# Fitting a nanobody to a Flavobacterium DUF6705 protein

How do you grip a surface where greasy side chains lie among amides and charges of both signs? A binder has to cover the nonpolar parts without stranding the polar groups beside them. That is the problem posed by our target, a DUF6705 domain-containing protein from Flavobacterium.

Here is the target: MTRILFFFLIATIGLTAQKKVVPLEEKVNYTLNNPDFEDTLFLDVNQRLTPFLGKWKSSQEGYEVEFIITQYFDTNNHQDGLFGGIKVVKEGIVILDTTKYTGPNYITGGIFSNPKDTQTVLLFFSEISEKWVCGHVSEITLTLAHTGTLKWNLDEKYNLSTIQLPKNLEFKKEIE

And here is the starting nanobody: EVQLVESGGGLVQAGGSLRLSCVASGITVSKHSLAWYRQPPGNERDWVATIFEDFRIFADSVKGRFTVSRDNAKNTLYLQMNSLEPEDTATYYCWDSDSRIWGQGTLVTVSS

Predicted structure:
């Protein structure tokens, strides 16, 4: 059935052959000059997301963290994006595990704030509301060093998250 | 000085639609991380949606029903609410995550 889904996507693109394609990393500059956002696709034609994809591991100060980054197409944002699964273990105790998709928490994004700096990408950690627990969103900046180390900085910006994720991490890509 | 002013709230029947506006001053909406929150009667503020550089994310409870957009010329953020349900009844707030400023809110009441 993958061929049917692939054909449907190709057919959709073909039916909208008049749609404008903009490189993903240039989306940040496009909104000031684009009256037709709905007719524009922001695709990763220069493969700026590719270096972030895969399984990443960090082991720091009693934390063991596994971060799995995959690419998807975000229909609501008309763009290629990143989806993240994360498992955080502190001193042998699992604090959070979204790698099994057992809960509603998401890491999504794929935002380049500077077209000339494609080594830095923004994601969001989204906590959904449940009875007695308000929803929350945090910003995650990923920076890929030339050495292949992935740096993670989490900024909660407002309410303290009920899930205490590490604010600063360094990951190395797991070689399979 | 940063100010956010919401409008567009009111009474609407279940299944209906409503568009909220948040007019900003003191910031440029296209450069900020902006969000909608809602506070149901007797409850705390709950995250609804965020927009940053035209990337939009939504709480699961509103995904597929609500959309968020900006008009940069008017420095205004919008929340389009479709297929409204009684549990969507709340005061809706605009929030600038970068300056940490709330608007005063606009009340939405959805009748069954």
């Amino acid at each position: 059935m993958t061929r049917i889904l692939f054909f449907f996507l190709i057919a959709t693109i073909g039916l909208t052959a008049q749609k404008k394609v903009v490189p993903l990393e240039e989306k940040v500059n496009y909104t000031l000059n684009n009256p037709d956002f709905e007719d524009t696709l922001f695709l990763d034609v220069n493969q700026r997301l590719t270096p972030f994809l895969g399984k990443w591991k960090s082991s720091q100060e009693g934390y063991e963290v596994e971060f799995i980054i995959t690419q998807y197409f975000d229909t609501n944002n008309h763009q290629d994006g990143l989806f993240g699964g994360i498992k955080v273990v502190k001193e042998g105790i699992v604090i959070l595990d979204t790698t099994k998709y057992t809960g509603p928490n998401y890491i999504t994004g794929g935002i380049f704030s500077n077209p000339k700096d494609t080594q830095t990408v923004l994601l969001f950690f989204s906590e959904i509301s449940e009875k007695w627990v308000c929803g929350h969103v945090s910003e995650i900046t990923l920076t890929l060093a030339h050495t292949g180390t992935l740096k993670w900085n989490l900024d909660e910006k407002y309410n303290l998250s009920t899930i205490q994720l590490p604010k600063n991490l360094e990951f190395k890509k797991e070689i399979e | 000085e940063v100010q956010l002013v919401e409008s567009g709230g009111g009474l609407v029947q279940a299944g209906g639609s409503l568009r909220l506006s948040c007019v900003a001053s003191g910031i440029t909406v296209s450069k900020h991380s902006l969000a909608w929150y809602r506070q149901p009667p007797g409850n705390e503020r709950d995250w609804v949606a965020t927009i940053f550089e035209d990337f939009r994310i939504f709480a699961d409870s509103v995904k597929g029903r609500f959309t968020v957009s900006r008009d940069n010329a008017k420095n205004t953020l919008y929340l389009q609410m479709n297929s409204l349900e009684p549990e969507d009844t709340a005061t809706y707030y605009c929030w600038d995550s970068d300056s940490r400023i709330w608007g005063q809110g606009t009340l939405v009441t959805v009748s069954s």

Numbering runs sequentially along each chain, rather than by an antibody scheme, and every replacement is in the binder. All the structures and binding effects are computed, and would need experiments to confirm them.

## 1. I57→V

We begin in CDR2 with I57→V, and predicted affinity decreases sharply. Isoleucine rests against target F124. Valine is only one carbon smaller, yet the complex can no longer be modelled reliably, which suggests that reach matters here.

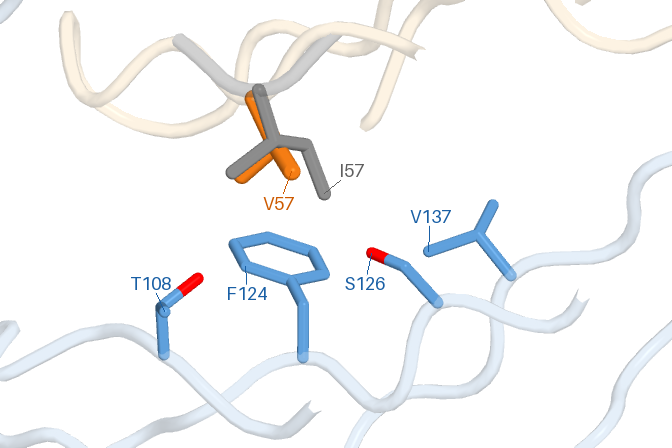
I57→V, with the old side chain gray, the new one orange, and target T108, F124, S126 and V137 blue. Dashes in these pictures mark polar contacts in a single prediction; the description keeps to bonds found in a majority of the models.

## 2. S99→T

S99→T, in CDR3, is predicted to be harmless, but no improvement. Neither side chain keeps hold of the target. Elsewhere, framework contacts appear with target C134 and G135, to no evident benefit. We keep the starting design.

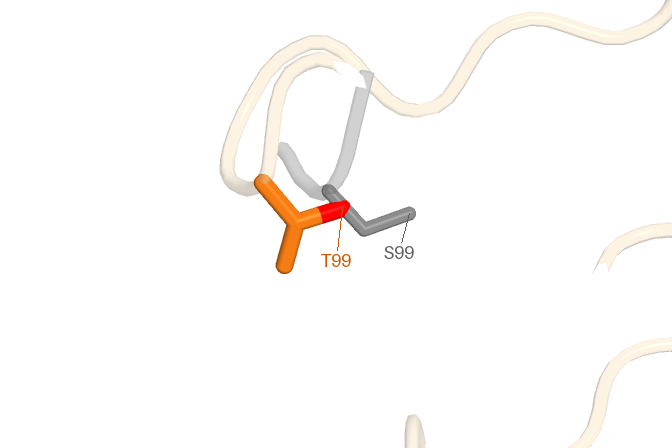
S99→T, with no target residue near enough to draw.

## 3. F55→M

F55→M, in CDR2, is computed to be strongly unfavorable. The phenyl ring nestles among target N77, Q79, G109, I111 and F124. With methionine, the binder's placement becomes uncertain; a flexible chain probably cannot stand in for that flat ring.

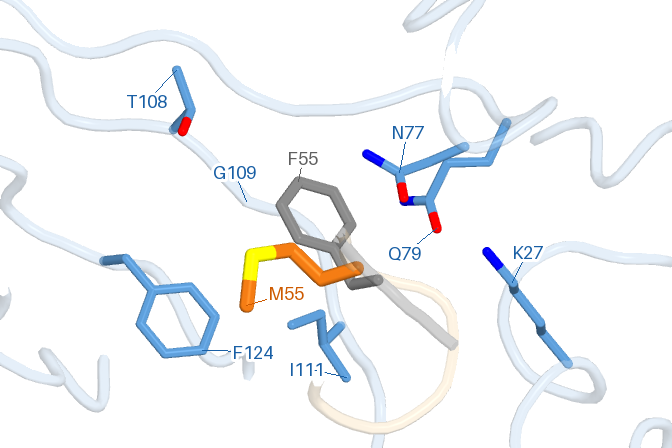
F55→M laid onto the earlier design's pose, near target N77, Q79, I111 and F124.

## 4. R56→Y and R100→H

Pair R56→Y in CDR2 with R100→H in CDR3, and the design is far inferior by the score. Binder R56 touches target F37 and hydrogen-bonds through its backbone to N77, while binder R100 bonds to the backbone of target K157. No dependable complex emerges without these arginines, and we cannot divide the blame.

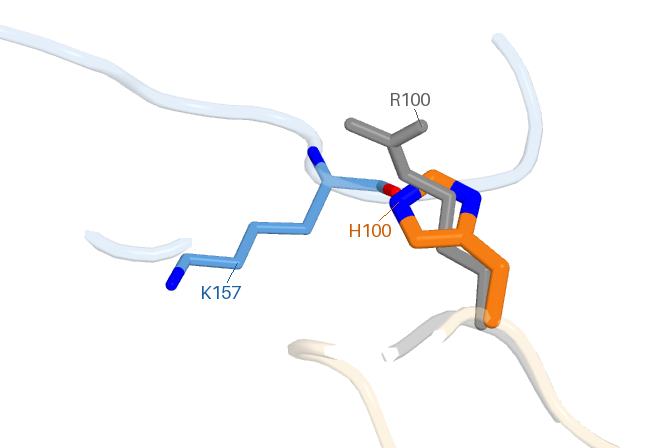
R100→H laid onto the earlier design's pose, beside target K157.

## 5. D54→T and S99→T

With D54→T in CDR2 and S99→T in CDR3, predicted affinity increases. Aspartate touches and hydrogen-bonds to target T31. Threonine gives up the bond but lies against T31, L32 and F37, although binder E53 loses target V28 and I111.

Since S99→T alone is neutral and still makes no steady contact, position 54 is the likelier cause: an uncharged, methyl-bearing side chain should suit these nonpolar neighbors. Both replacements enter the running best.

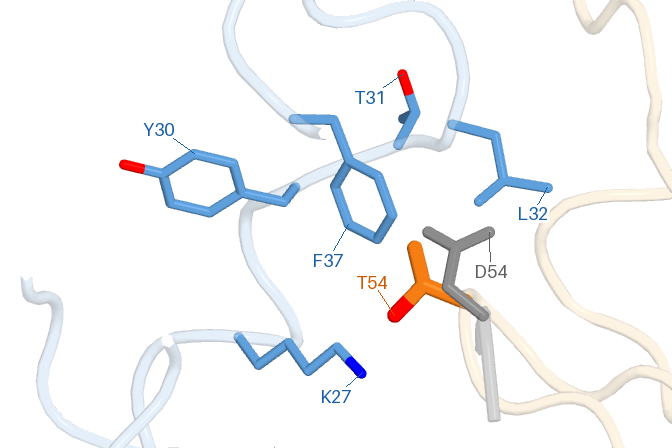
D54→T among target K27, Y30, T31, L32 and F37.

## 6. T54→P

At the same position, T54→P is predicted to be very harmful. We trade threonine's fit against target T31, L32 and F37 for a complex too uncertain to read. Proline restricts the backbone and removes its amide hydrogen, so it may distort the loop.

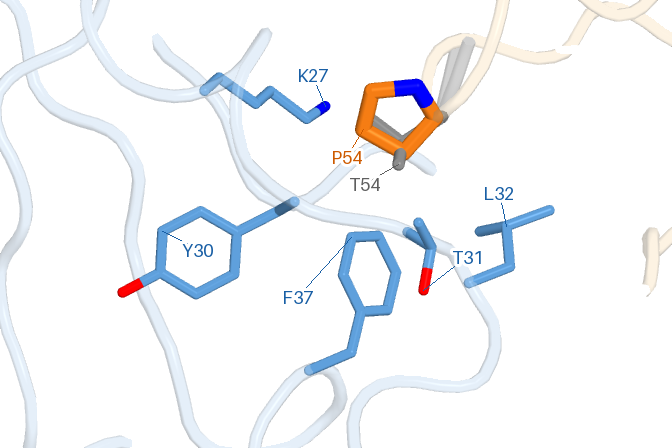
T54→P near target T31, L32 and F37.

## 7. F55→W and R56→D

Making F55→W and R56→D together in CDR2 decreases predicted affinity steeply. The original pair supplies the ring beside target F124 and the backbone bond to N77; the new pair yields no trustworthy arrangement. Tryptophan's bulk, the reversed charge, or both could be responsible.

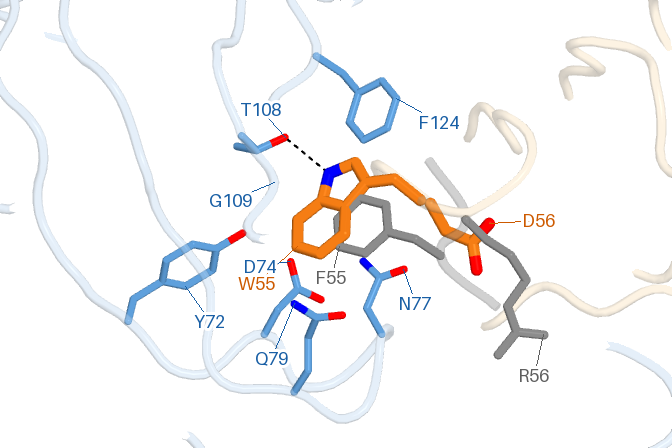
F55→W and R56→D near target D74, N77, Q79 and F124.

## 8. F52→R

F52→R, also in CDR2, is superior by the score and joins the running best. Arginine covers the same target residues as phenylalanine: I111, L122 and F124. Its long hydrocarbon stem can do a ring's packing, and its charge may suit nearby target E139, though no salt bridge appears. Binder E53 also gains a hydrogen bond to target S113, and binder W95 reaches target K157.

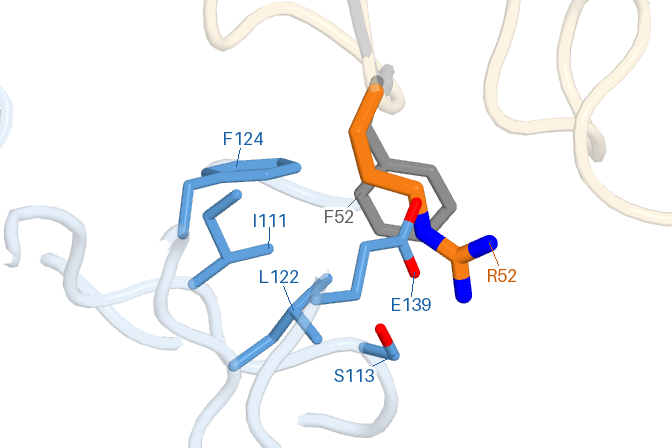
F52→R with target I111, S113, L122, F124 and E139.

## 9. I57→M

Next comes I57→M, computed to be unfavorable. Methionine keeps target F124 and adds V137. But binder D46 loses target C134 and G135, and binder R100 loses a salt bridge to target D155. Perhaps the longer side chain nudges the rest of the interface out of place.

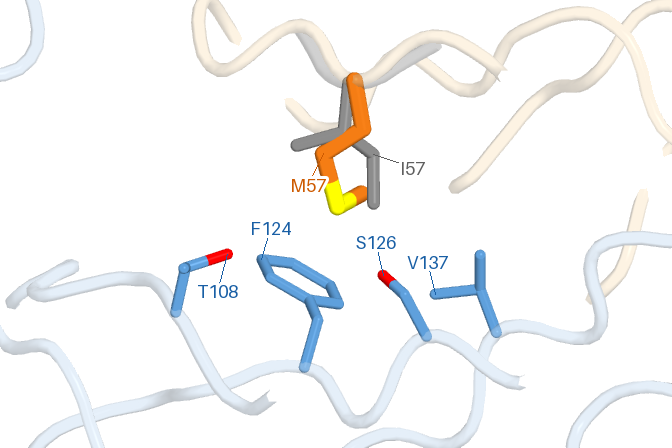
I57→M beside target F124, S126 and V137.

## 10. R56→P and D98→E

The combination of R56→P in CDR2 and D98→E in CDR3 is predicted to be severely harmful. In the running best, R56 touches target L32, pairs with E38 and bonds through its backbone to N77; binder D98 pairs with target K157. The variant cannot be placed with confidence. Proline could disrupt that backbone bond, but its effect isn't isolated.

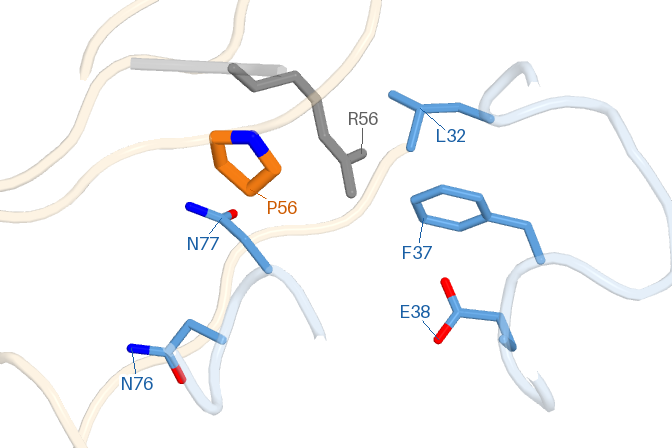
R56→P near target L32, E38 and N77.

## 11. R56→T

Predicted affinity decreases with R56→T. Threonine hydrogen-bonds to target N76 and N77 through both backbone and side chain, but gives up the L32 contact and the E38 salt bridge. Apparently the added bonds don't repay the loss of arginine's length and charge.

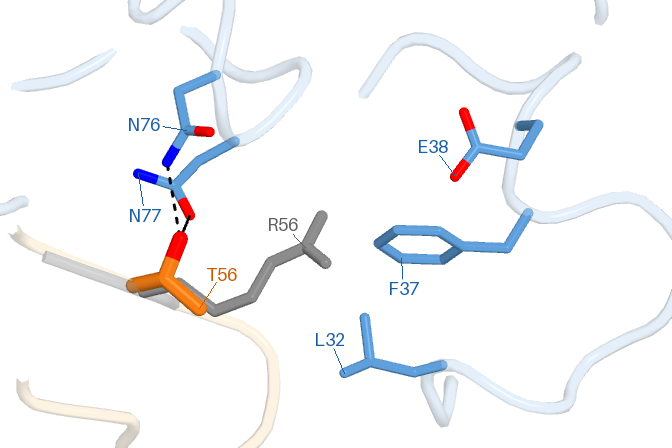
R56→T with target L32, E38, N76 and N77.

## 12. R52→S and E53→G

Two CDR2 replacements, R52→S and E53→G, give a design inferior by the score. Serine loses target I111 and only grazes L122 and F124, while glycine drops the hydrogen bond to S113. Either loss could account for the result.

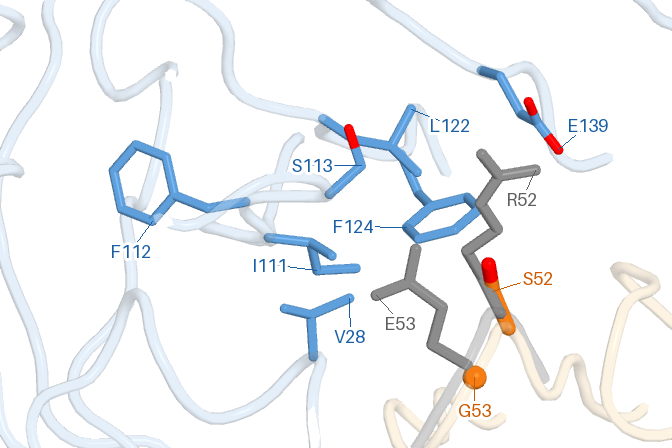
R52→S and E53→G near target I111, S113, L122 and F124.

## 13. S33→D and F55→V

S33→D in CDR1 with F55→V in CDR2 is computed to be highly unfavorable, and no reliable binding geometry emerges. Serine hydrogen-bonds to target E139, so aspartate would put acid beside acid. Valine would probably underfill the ring's space by target I111 and F124. We cannot separate the two effects.

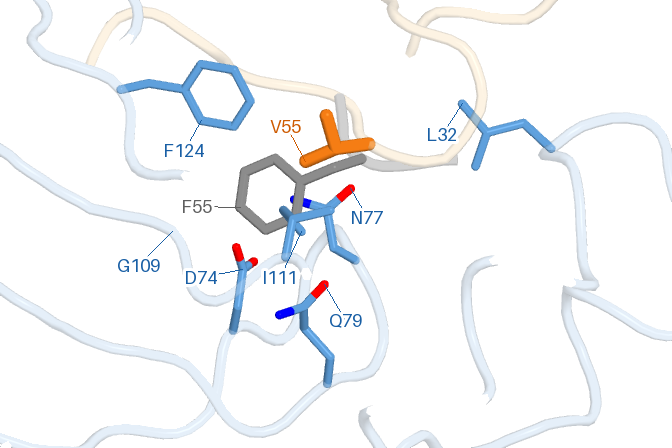
F55→V among target N77, Q79, G109, I111 and F124.

## 14. D98→G

In CDR3, D98→G is predicted to be harmful. Aspartate has mixed surroundings, with a salt bridge to target K157 and a like charge at target E139. Glycine makes no lasting contact. The attraction may outweigh the repulsion, or glycine may loosen the loop.

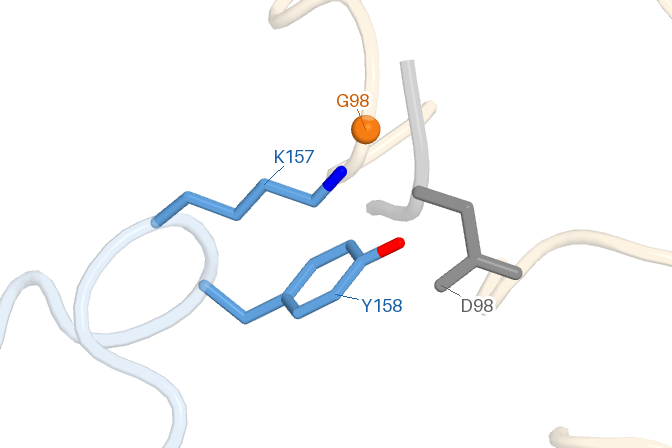
D98→G beside target K157 and Y158.

## 15. I51→A

I51→A, in CDR2, decreases predicted affinity. Both side chains merely brush target L32, so direct contact explains little. Among other shifts, binder T54 moves from target L32 to K27, hinting that isoleucine supports the loop's shape.

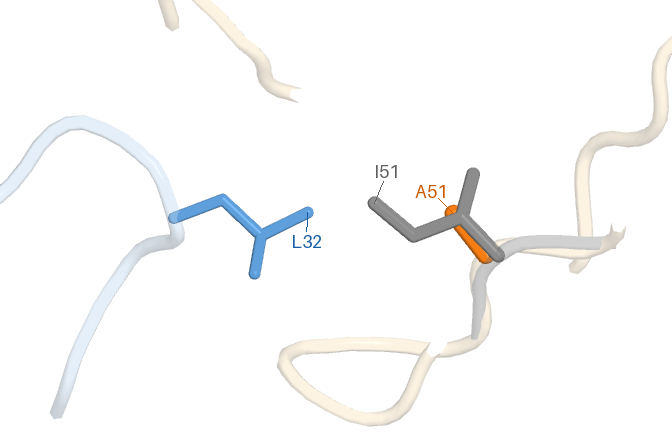
I51→A beside target L32.

## 16. F58→Y

F58→Y, at the end of CDR2, is predicted to be helpful, and we carry it forward. Either ring only skims target Y106. The differences lie elsewhere: binder K63 and D71 gain hydrogen bonds to target Y106 and N33, respectively, while binder E53 loses its bond to target S113. The hydroxyl's effect may therefore be indirect.

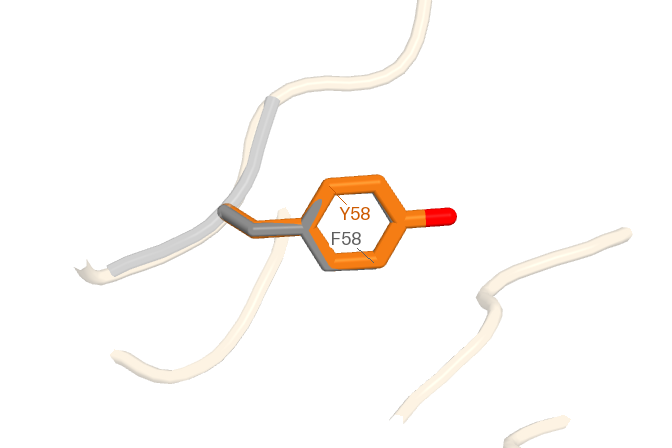
F58→Y, with no target residue close enough to show.

## 17. R56→T and I57→V

Combining R56→T and I57→V leaves the design far inferior to the running best by the score. Valine still meets target F124 and threonine bonds to N77, but the E38 salt bridge is gone. Binder T54 loses target F37, and the bonds from binder K63 and D71 disappear. New contacts with target K27, L32 and N33 evidently don't compensate. Each replacement is also unfavorable alone in earlier designs.

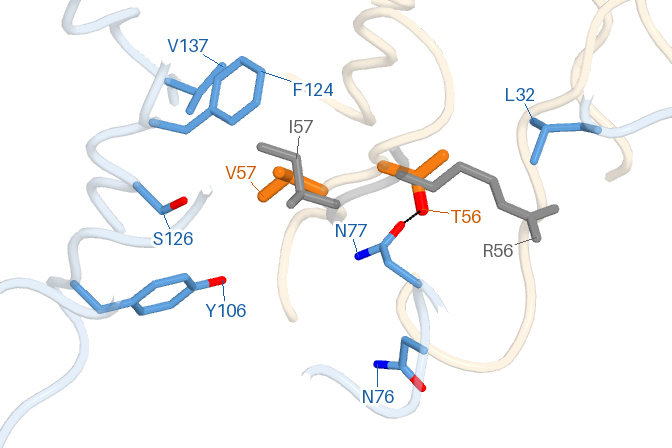
R56→T and I57→V near target N76, N77, F124 and V137.

## What this target wants

The best overall is design 16, carrying F52→R, D54→T, F58→Y and the apparently neutral S99→T. It is far superior to the start by the score, and its interface is modelled with confidence.

Its sequence is: EVQLVESGGGLVQAGGSLRLSCVASGITVSKHSLAWYRQPPGNERDWVATIRETFRIYADSVKGRFTVSRDNAKNTLYLQMNSLEPEDTATYYCWDSDTRIWGQGTLVTVSS

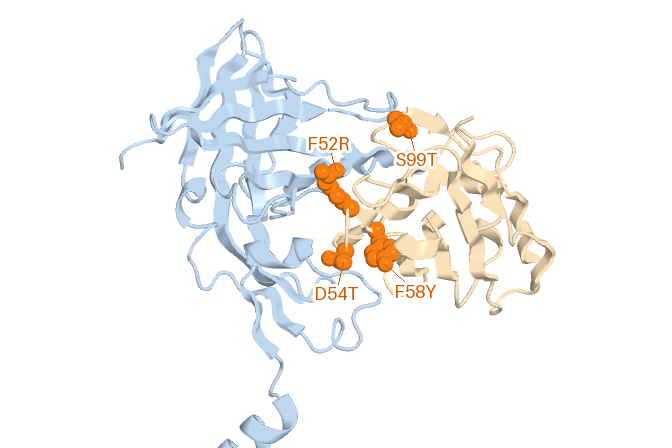
The final complex, with the target pale blue, the binder pale orange, and side chains that differ from the start as orange spheres.

The predictions favor a closely fitted CDR2. Around target F124, they prefer phenylalanine at binder position 55, isoleucine at 57 and arginine's long side chain at 52. They favor threonine at 54 against target T31, L32 and F37, and arginine at 56, reaching target E38 while its backbone holds N77. Isoleucine at 51 and tyrosine at 58 seem to help indirectly.

Beyond that loop, binder W47 covers target G135 to V137, and binder Y37, W95 and W102 meet target Y158, though none of these is varied. The predictions also favor keeping binder D98, even though its salt bridge is absent from the final model.

What they discourage is shrinking the CDR2 side chains that pack, substituting methionine at 55 or 57, putting proline in that loop, or trading the charge at 56 for extra hydrogen bonds.